User: The target is a bacterial transglycosylase SLT domain-containing protein: MPAIDIPPPQQERIVCSITAAAKYDVPANIVLAIAEKEGGKPGQWVRNTNGTHDVGPMQFNTSYLNQLAKYGITPEDVASSGCYSYDLAAWRLAVHIKNDKGDLWTKVANYHSRTPYYNEVYKADLMVRANKWADWLDAFLKGGIVEVVQVQPEPITPEYQKSMQMHTASMTYVPRKIMVSSD

The starting nanobody, numbered sequentially, is: QVQLVESGGGLVQAGGSLRLSCAASRRTFSTYTVAWFRQAPGKEREFVAKILPYSGRTTYGDSVKGRFTISRDNAEYLVYLQMDSLKPEDTAVYYCAASKFPVIPLGEEGYDYWGQGTQVTVSS

A model of the two together, with the target as the first chain:
């Protein structure tokens, strides 16, 4: 299905999950599966039995978010619409995949819990969702619906180029002629 | 990878204002945490301000809070530092720094990309 046929809230989840997965070099079908399993919405706070809350589209637990407060990250940041909560979730996933031990799915499920019972429950459900999203991504990419599939090397931004010209001119503009390369 | 260039530095009288700009070579810059640091002669590099991607939430060093404002223009891939009510003690080389990671420690060790710096001199 092309992205324009998908309801706006699901479009945001899909676009943000794919963008975040590419950013952190993690499997897009896994980020999509996590996003689907969490099933949150912007502004959503779901109370847990232990008094904590799960916040926003990716349902971040407030216990985890409290650990991030010293970095300037707030529950409101992950509650908001847009890609921030998906970016943070994909980064968190990437840390588990890169640093944890075990097979891929155990490392992925460490995103949720390192306790073996909860890890196995999360893993089993997530694998089903990830297989579905893998099929969806294969159909989406092979269907040729998205015209911007091939990516040229990203061009240098005009503002960077302008700033480089000004910076170079400032460095090379030295009225004192004796130091031509006074970098 | 992302390359950064600062501009807008110069000489200004105390009480004056300057706006520094940080331009990035890549559009992915819009998804990065960006910070300004400064280093006065003979002193350690000091955190000035940072801005998160997407949310745009800002954090400031105590010495500049209320006088400096960090902002970003994602359409132009720019980050600004507006410096108002400048004091002689604000004299330093100002550096733009960036990290692609959303969770980074305070201080310079969390930033992988740095500009060459721009001189700001505040005269009395």
């Amino acid at each position: 299905m092309p992205a324009i046929d998908i309801p706006p809230p699901q479009q945001e989840r899909i676009v943000c999950s794919i963008t975040a997965a590419a950013k952190y070099d993690v499997p897009a079908n896994i980020v999509l599966a996590i996003a689907e399993k969490e099933g949150g919405k912007p502004g959503q706070w779901v109370r847990n039995t232990n008094g904590t809350h799960d916040v926003g589209p990716m349902q971040f637990n407030t216990s985890y978010l409290n650990q991030l407060a010293k970095y300037g990250i707030t529950p409101e940041d992950v509650a908001s619409s847009g890609c921030y909560s998906y970016d943070l979730a994909a980064w968190r996933l990437a840390v588990h995949i890169k640093n944890d031990k075990g097979d891929l799915w155990t490392k992925v499920a460490n995103y949720h819990s390192r306790t073996p019972y909860y890890n196995e429950v999360y893993k089993a459900d997530l694998m089903v969702r990830a297989n579905k999203w893998a099929d969806w991504l294969d159909a989406f990419l092979k269907g040729g619906i998205v015209e911007v599939v091939q990516v040229q090397p990203e061009p240098i931004t005009p503002e960077y180029q302008k700033s480089m010209q000004m910076h170079t001119a400032s460095m090379t503009y030295v009225p004192r002629k004796i130091m031509v390369s006074s970098d | 990878q992302v390359q950064l260039v600062e501009s807008g530095g110069g000489l200004v009288q105390a009480g004056g204002s300057l706006r520094l700009s940080c331009a990035a070579s890549r559009r992915t810059f819009s998804t990065y945490t960006v910070a300004w640091f400064r280093q006065a002669p003979g002193k350690e590099r000091e955190f000035v301000a940072k801005i998160l991607p997407y949310s745009g939430r800002t954090t400031y060093g105590d010495s500049v809070k209320g006088r400096f404002t960090i902002s970003r223009d994602n359409a132009e891939y720019l980050v600004y530092l507006q410096m108002d009510s400048l004091k002689p003690e604000d004299t330093a080389v100002y550096y733009c720094a960036a990290s692609k990671f959303p969770v980074i420690p305070l201080g310079e060790e969390g930033y992988d990309y740095w500009g060459q710096g721009t001189q700001v001199t505040v005269s009395s």

Structures and effects on binding here are all computed predictions, not measurements.

In the first step, would S30R outcompete the starting design?

Model: Yes, by a wide predicted margin. Neither serine nor arginine at this CDR1 position holds a steady target contact. The binder's K100 gains packing against target Y24, but the contacts do not clearly explain so large a gain. The S30R design becomes the template, the best so far, on which further edits are made.

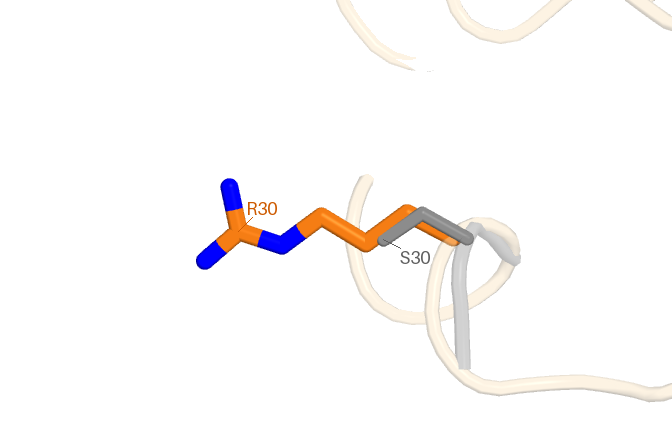
S30R, with no target residue close enough to draw; close-ups show old side chains in gray, new ones in orange and target residues in blue. In every panel, a dashed line is a polar contact in that particular model; the text counts only contacts that most of the models share.

User: Would K100F hurt the binder's grip?

Model: Yes, predicted binding weakens sharply. In CDR3, K100 hydrogen-bonds and packs with target K23 and Y24. With phenylalanine the binder has no reliable placement, perhaps because a rigid ring cannot replace a flexible, charged chain here. K100 stays.

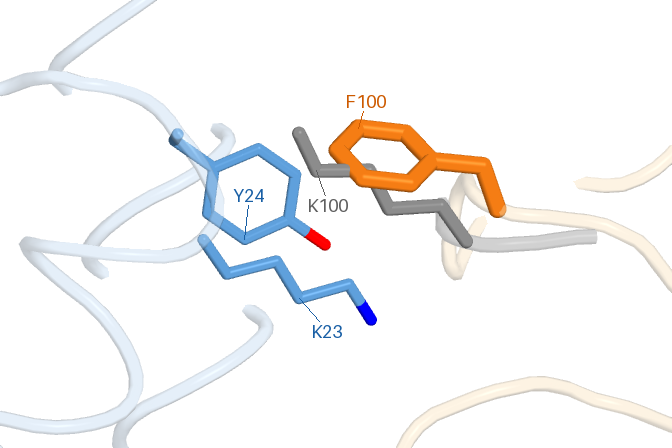
K100F beside target K23 and Y24.

User: Should P53E be considered a downgrade?

Model: Yes, a large predicted downgrade. P53 in CDR2 only grazes target Y84, yet glutamate leaves the binding position uncertain. Proline may shape the loop, and a negative charge may sit poorly near target D87. P53 stays.

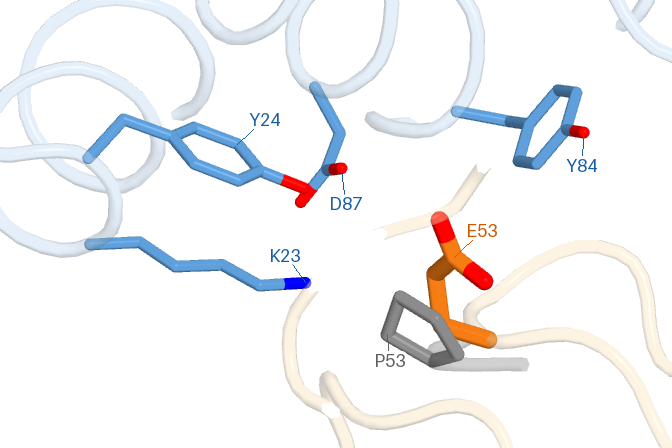
P53E with target K23, Y24, Y84 and D87.

User: Would T28L with P102Q outcompete the template?

Model: No, the pair is predicted to lose badly. T28 in CDR1 has no steady contact, while P102 in CDR3 rests against target L88 and W91. The variant finds no convincing pose. A polar glutamine on that hydrophobic patch is the likelier cause, but the edits are not separated, and both are dropped.

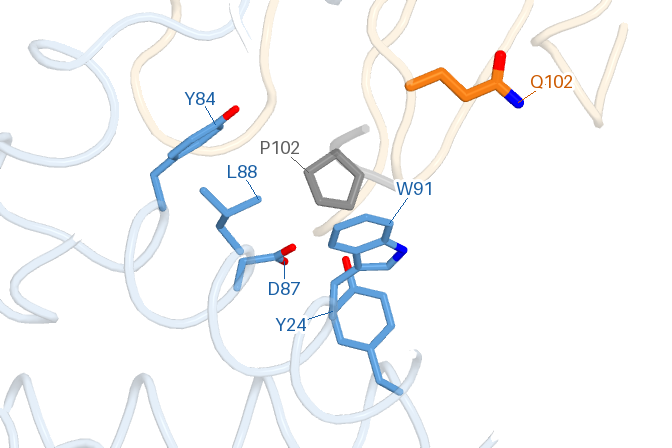
P102Q, laid onto the earlier design's pose, with target Y24, Y84, D87, L88 and W91.

User: Would V103P with I104G hurt the grip?

Model: No, predicted binding improves greatly. In CDR3, V103 packs against target L68, Y71 and W91; proline keeps L68 and Y71 and trades W91 for I73 and L88. Position 104 only brushes target Y71 before and after. The binder's L52, P53 and F101 gain packing on target I73, Y84 and Y71 respectively, while K100 loses target K23. A rigid proline beside a flexible glycine may seat the loop better on this hydrophobic surface. Both edits enter the template.

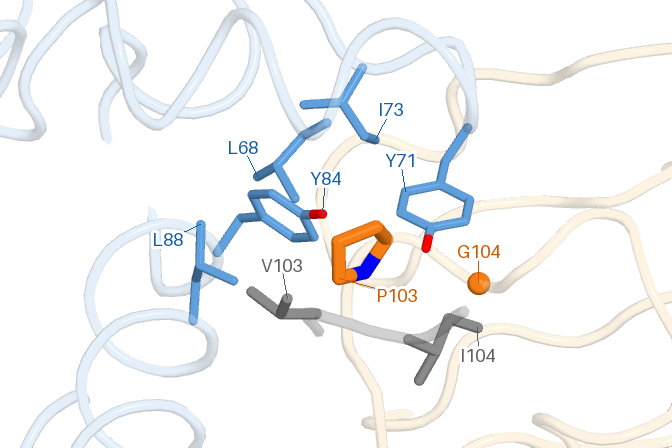
V103P and I104G, with the old binder laid onto the new pose, near target L68, Y71, I73, Y84 and L88.

User: Is Y32R with Y54L a downgrade?

Model: Yes, a steep one in the predictions, with no dependable pose. Y32 in CDR1 packs against target K23, and Y54 in CDR2 against target C83, Y84 and D87. Arginine might repel the lysine, and leucine lacks tyrosine's broad face. Either could be responsible, and neither is kept.

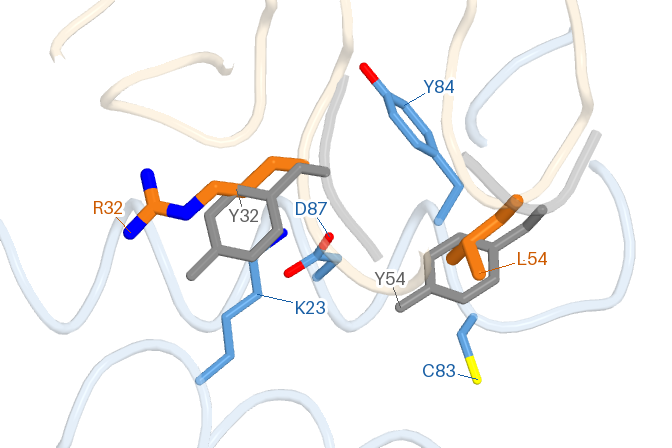
Y32R and Y54L, laid onto the earlier design's pose, with target K23, C83, Y84 and D87.

User: Would Y32F outcompete the template?

Model: Plausibly not; they are predicted to be evenly matched. Phenylalanine packs against target K23 as tyrosine does, suggesting that the hydroxyl is dispensable. The template keeps Y32.

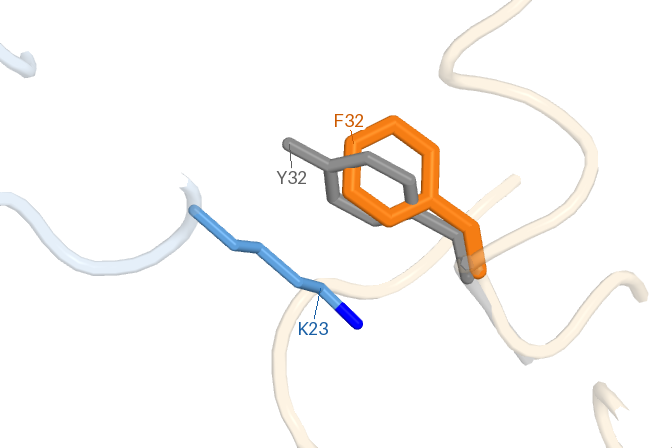
Y32F beside target K23.

User: Would R57G hurt the grip?

Model: Yes, the predicted weakening is large. R57 in CDR2 packs against target D77, forms a salt bridge with it and hydrogen-bonds to the backbone of target G72. Glycine scarcely reaches D77, and the binder's P105 also loses target Y71. Arginine's length and charge probably anchor this loop, and it stays.

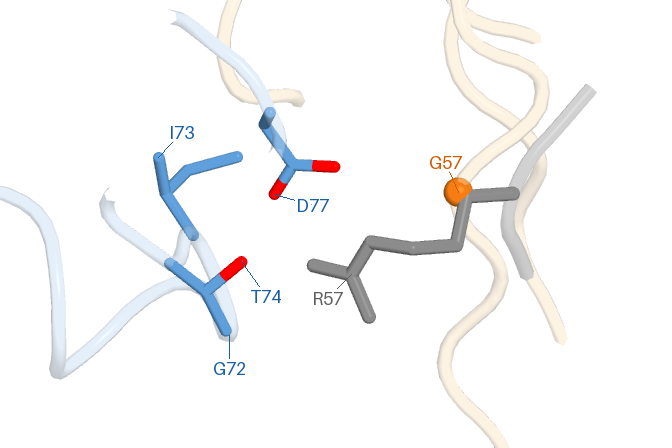
R57G with target G72, I73, T74 and D77.

User: Should Y54R count as a downgrade?

Model: Yes, a major predicted downgrade. Tyrosine's packing on target C83, Y84 and D87 gives way to an unresolved pose. Although arginine could in principle pair with D87, this site seems to favor a flat ring, which also fits the earlier result involving leucine. Y54 stays.

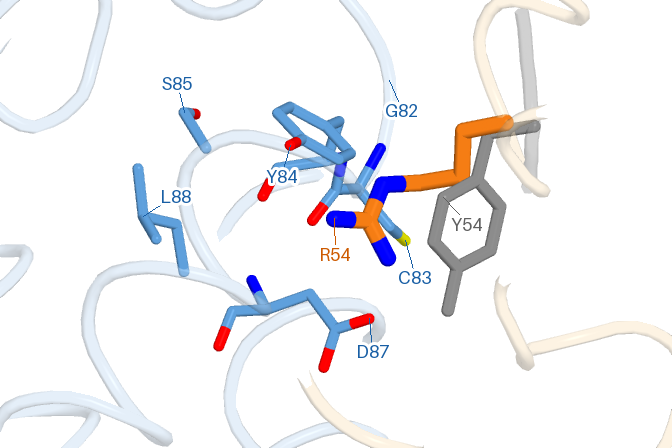
Y54R, laid onto the earlier design's pose, with target G82, C83, Y84, S85, D87 and L88.

User: Would K100I outcompete the template?

Model: No, it is expected to lose heavily. K100 now makes a backbone hydrogen bond with target Y24. Isoleucine keeps it, adds one with target K23 and packs against both, so the contacts do not explain the loss. Together with K100F, this suggests that hydrophobic side chains suit the position poorly. Lysine stays.

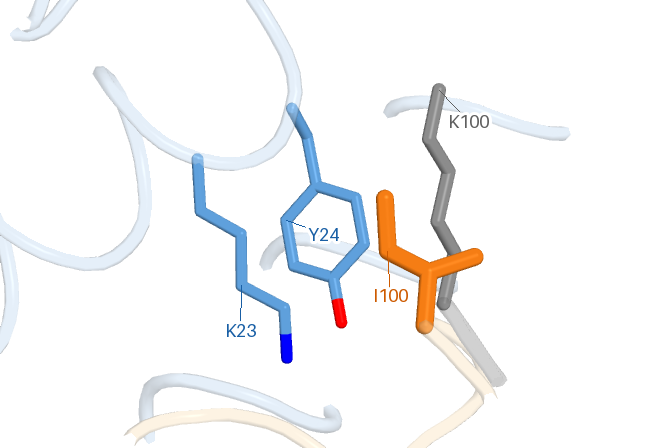
K100I beside target K23 and Y24.

User: Would L106I hurt the grip?

Model: Yes, predicted binding weakens. L106 in CDR3 leans on target Y71, whereas isoleucine holds no steady contact. Branching closer to the backbone may change its reach or the loop's shape. L106 stays.

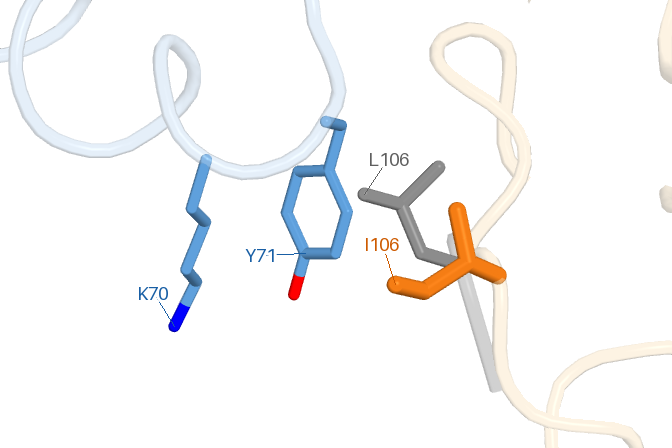
L106I near target K70 and Y71.

User: Is T28I a downgrade?

Model: No, a predicted upgrade. Neither residue at this CDR1 position steadily touches the target, and the binder's P105 loses its packing on target Y71, so the contacts offer no explanation. T28I joins the template.

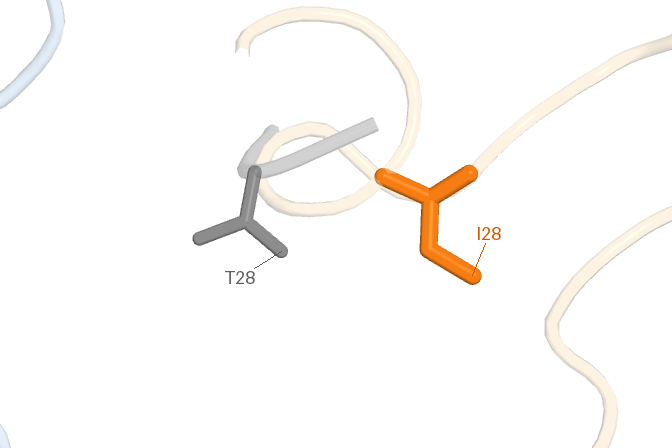
T28I, with the old binder laid onto the new pose and no target residue close enough to draw.

User: Would P53S with R57N outcompete the template?

Model: No, the pair is predicted to fall far behind. Like proline, S53 only skims target Y84, and it also brushes D87. N57 hydrogen-bonds to target D77 but lacks arginine's salt bridge and its bond to target G72. The pose shifts, and the binder's Y54 loses its hydrogen bond to target D87. Both positions have already proved sensitive, so either edit could matter. Both are dropped.

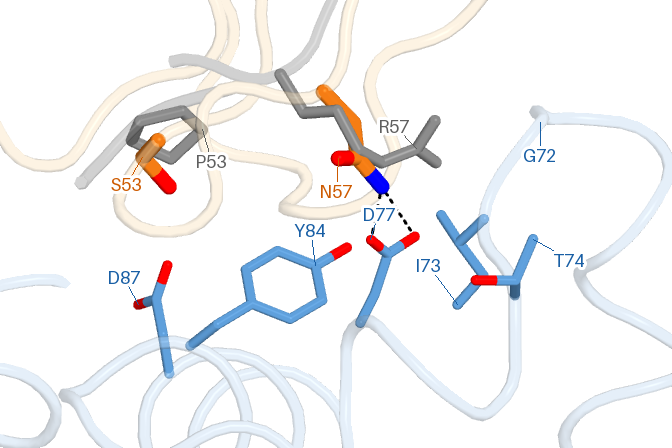
P53S and R57N with target G72, I73, T74, D77, Y84 and D87.

User: Would G104K hurt the grip?

Model: Yes, severely, according to the prediction. Both residues merely graze target Y71, but the pose moves. The binder's K100 gains a hydrogen bond to the backbone of target K23, while L52 loses target I73 and P102 loses target Y84 and D87. Glycine may allow a CDR3 conformation that larger residues disfavor, and it stays.

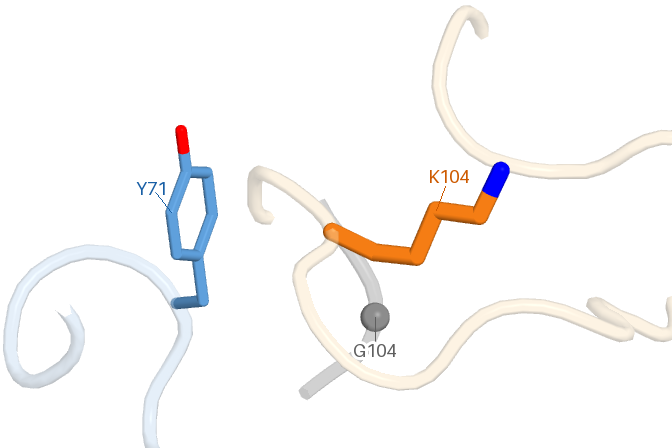
G104K beside target Y71.

User: Should P103V be considered a downgrade?

Model: Yes, a predicted downgrade. Valine keeps target L68 and Y71 but loses proline's contacts with I73 and L88. The binder's L106 gains target Y71 as F101 loses it. This reversal isolates position 103 and suggests that proline itself contributes to the earlier paired gain. P103 stays.

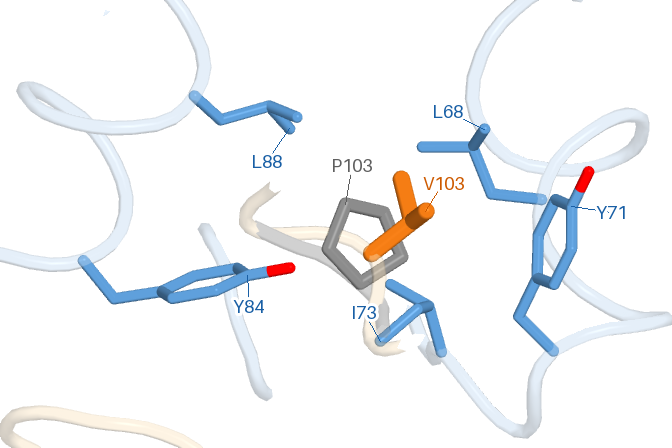
P103V with target L68, Y71, I73, Y84 and L88.

User: Which design is best overall, and what does this target want?

Model: The best carries T28I, S30R, V103P and I104G, and is predicted to bind far better than the start, with a confidently modelled interface.

Its sequence is: QVQLVESGGGLVQAGGSLRLSCAASRRIFRTYTVAWFRQAPGKEREFVAKILPYSGRTTYGDSVKGRFTISRDNAEYLVYLQMDSLKPEDTAVYYCAASKFPPGPLGEEGYDYWGQGTQVTVSS

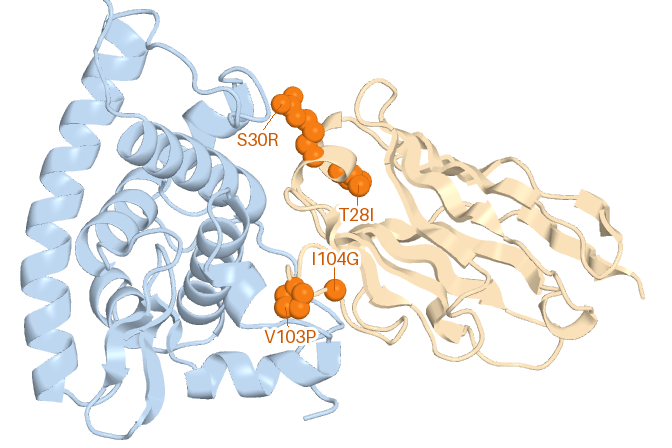
The whole final complex, with the target pale blue, the binder pale orange and side chains that differ from the start as orange spheres.

The predictions favor a ring-rich CDR3, with F101, P102 and P103 covering the target's hydrophobic L68, Y71, I73, Y84, L88 and W91, followed by glycine at 104. In CDR2 they favor proline at 53, tyrosine at 54 against target C83, Y84 and D87, and a long, positive arginine at 57 for target D77 and G72. The binder's K50 bond to the backbone of target Y71 and L52 packing on target I73 and Y84 support this patch, though neither position is varied.

Near target K23 and Y24, they favor either tyrosine or phenylalanine at binder position 32 and lysine at 100. I28 and R30 help without steady contacts, for unclear reasons.

They disfavor hydrophobic replacements at 100, charged ones at 53, 54 and 104, shortening R57 and swapping L106 for isoleucine. As K100I shows, extra contacts alone do not guarantee better predicted binding.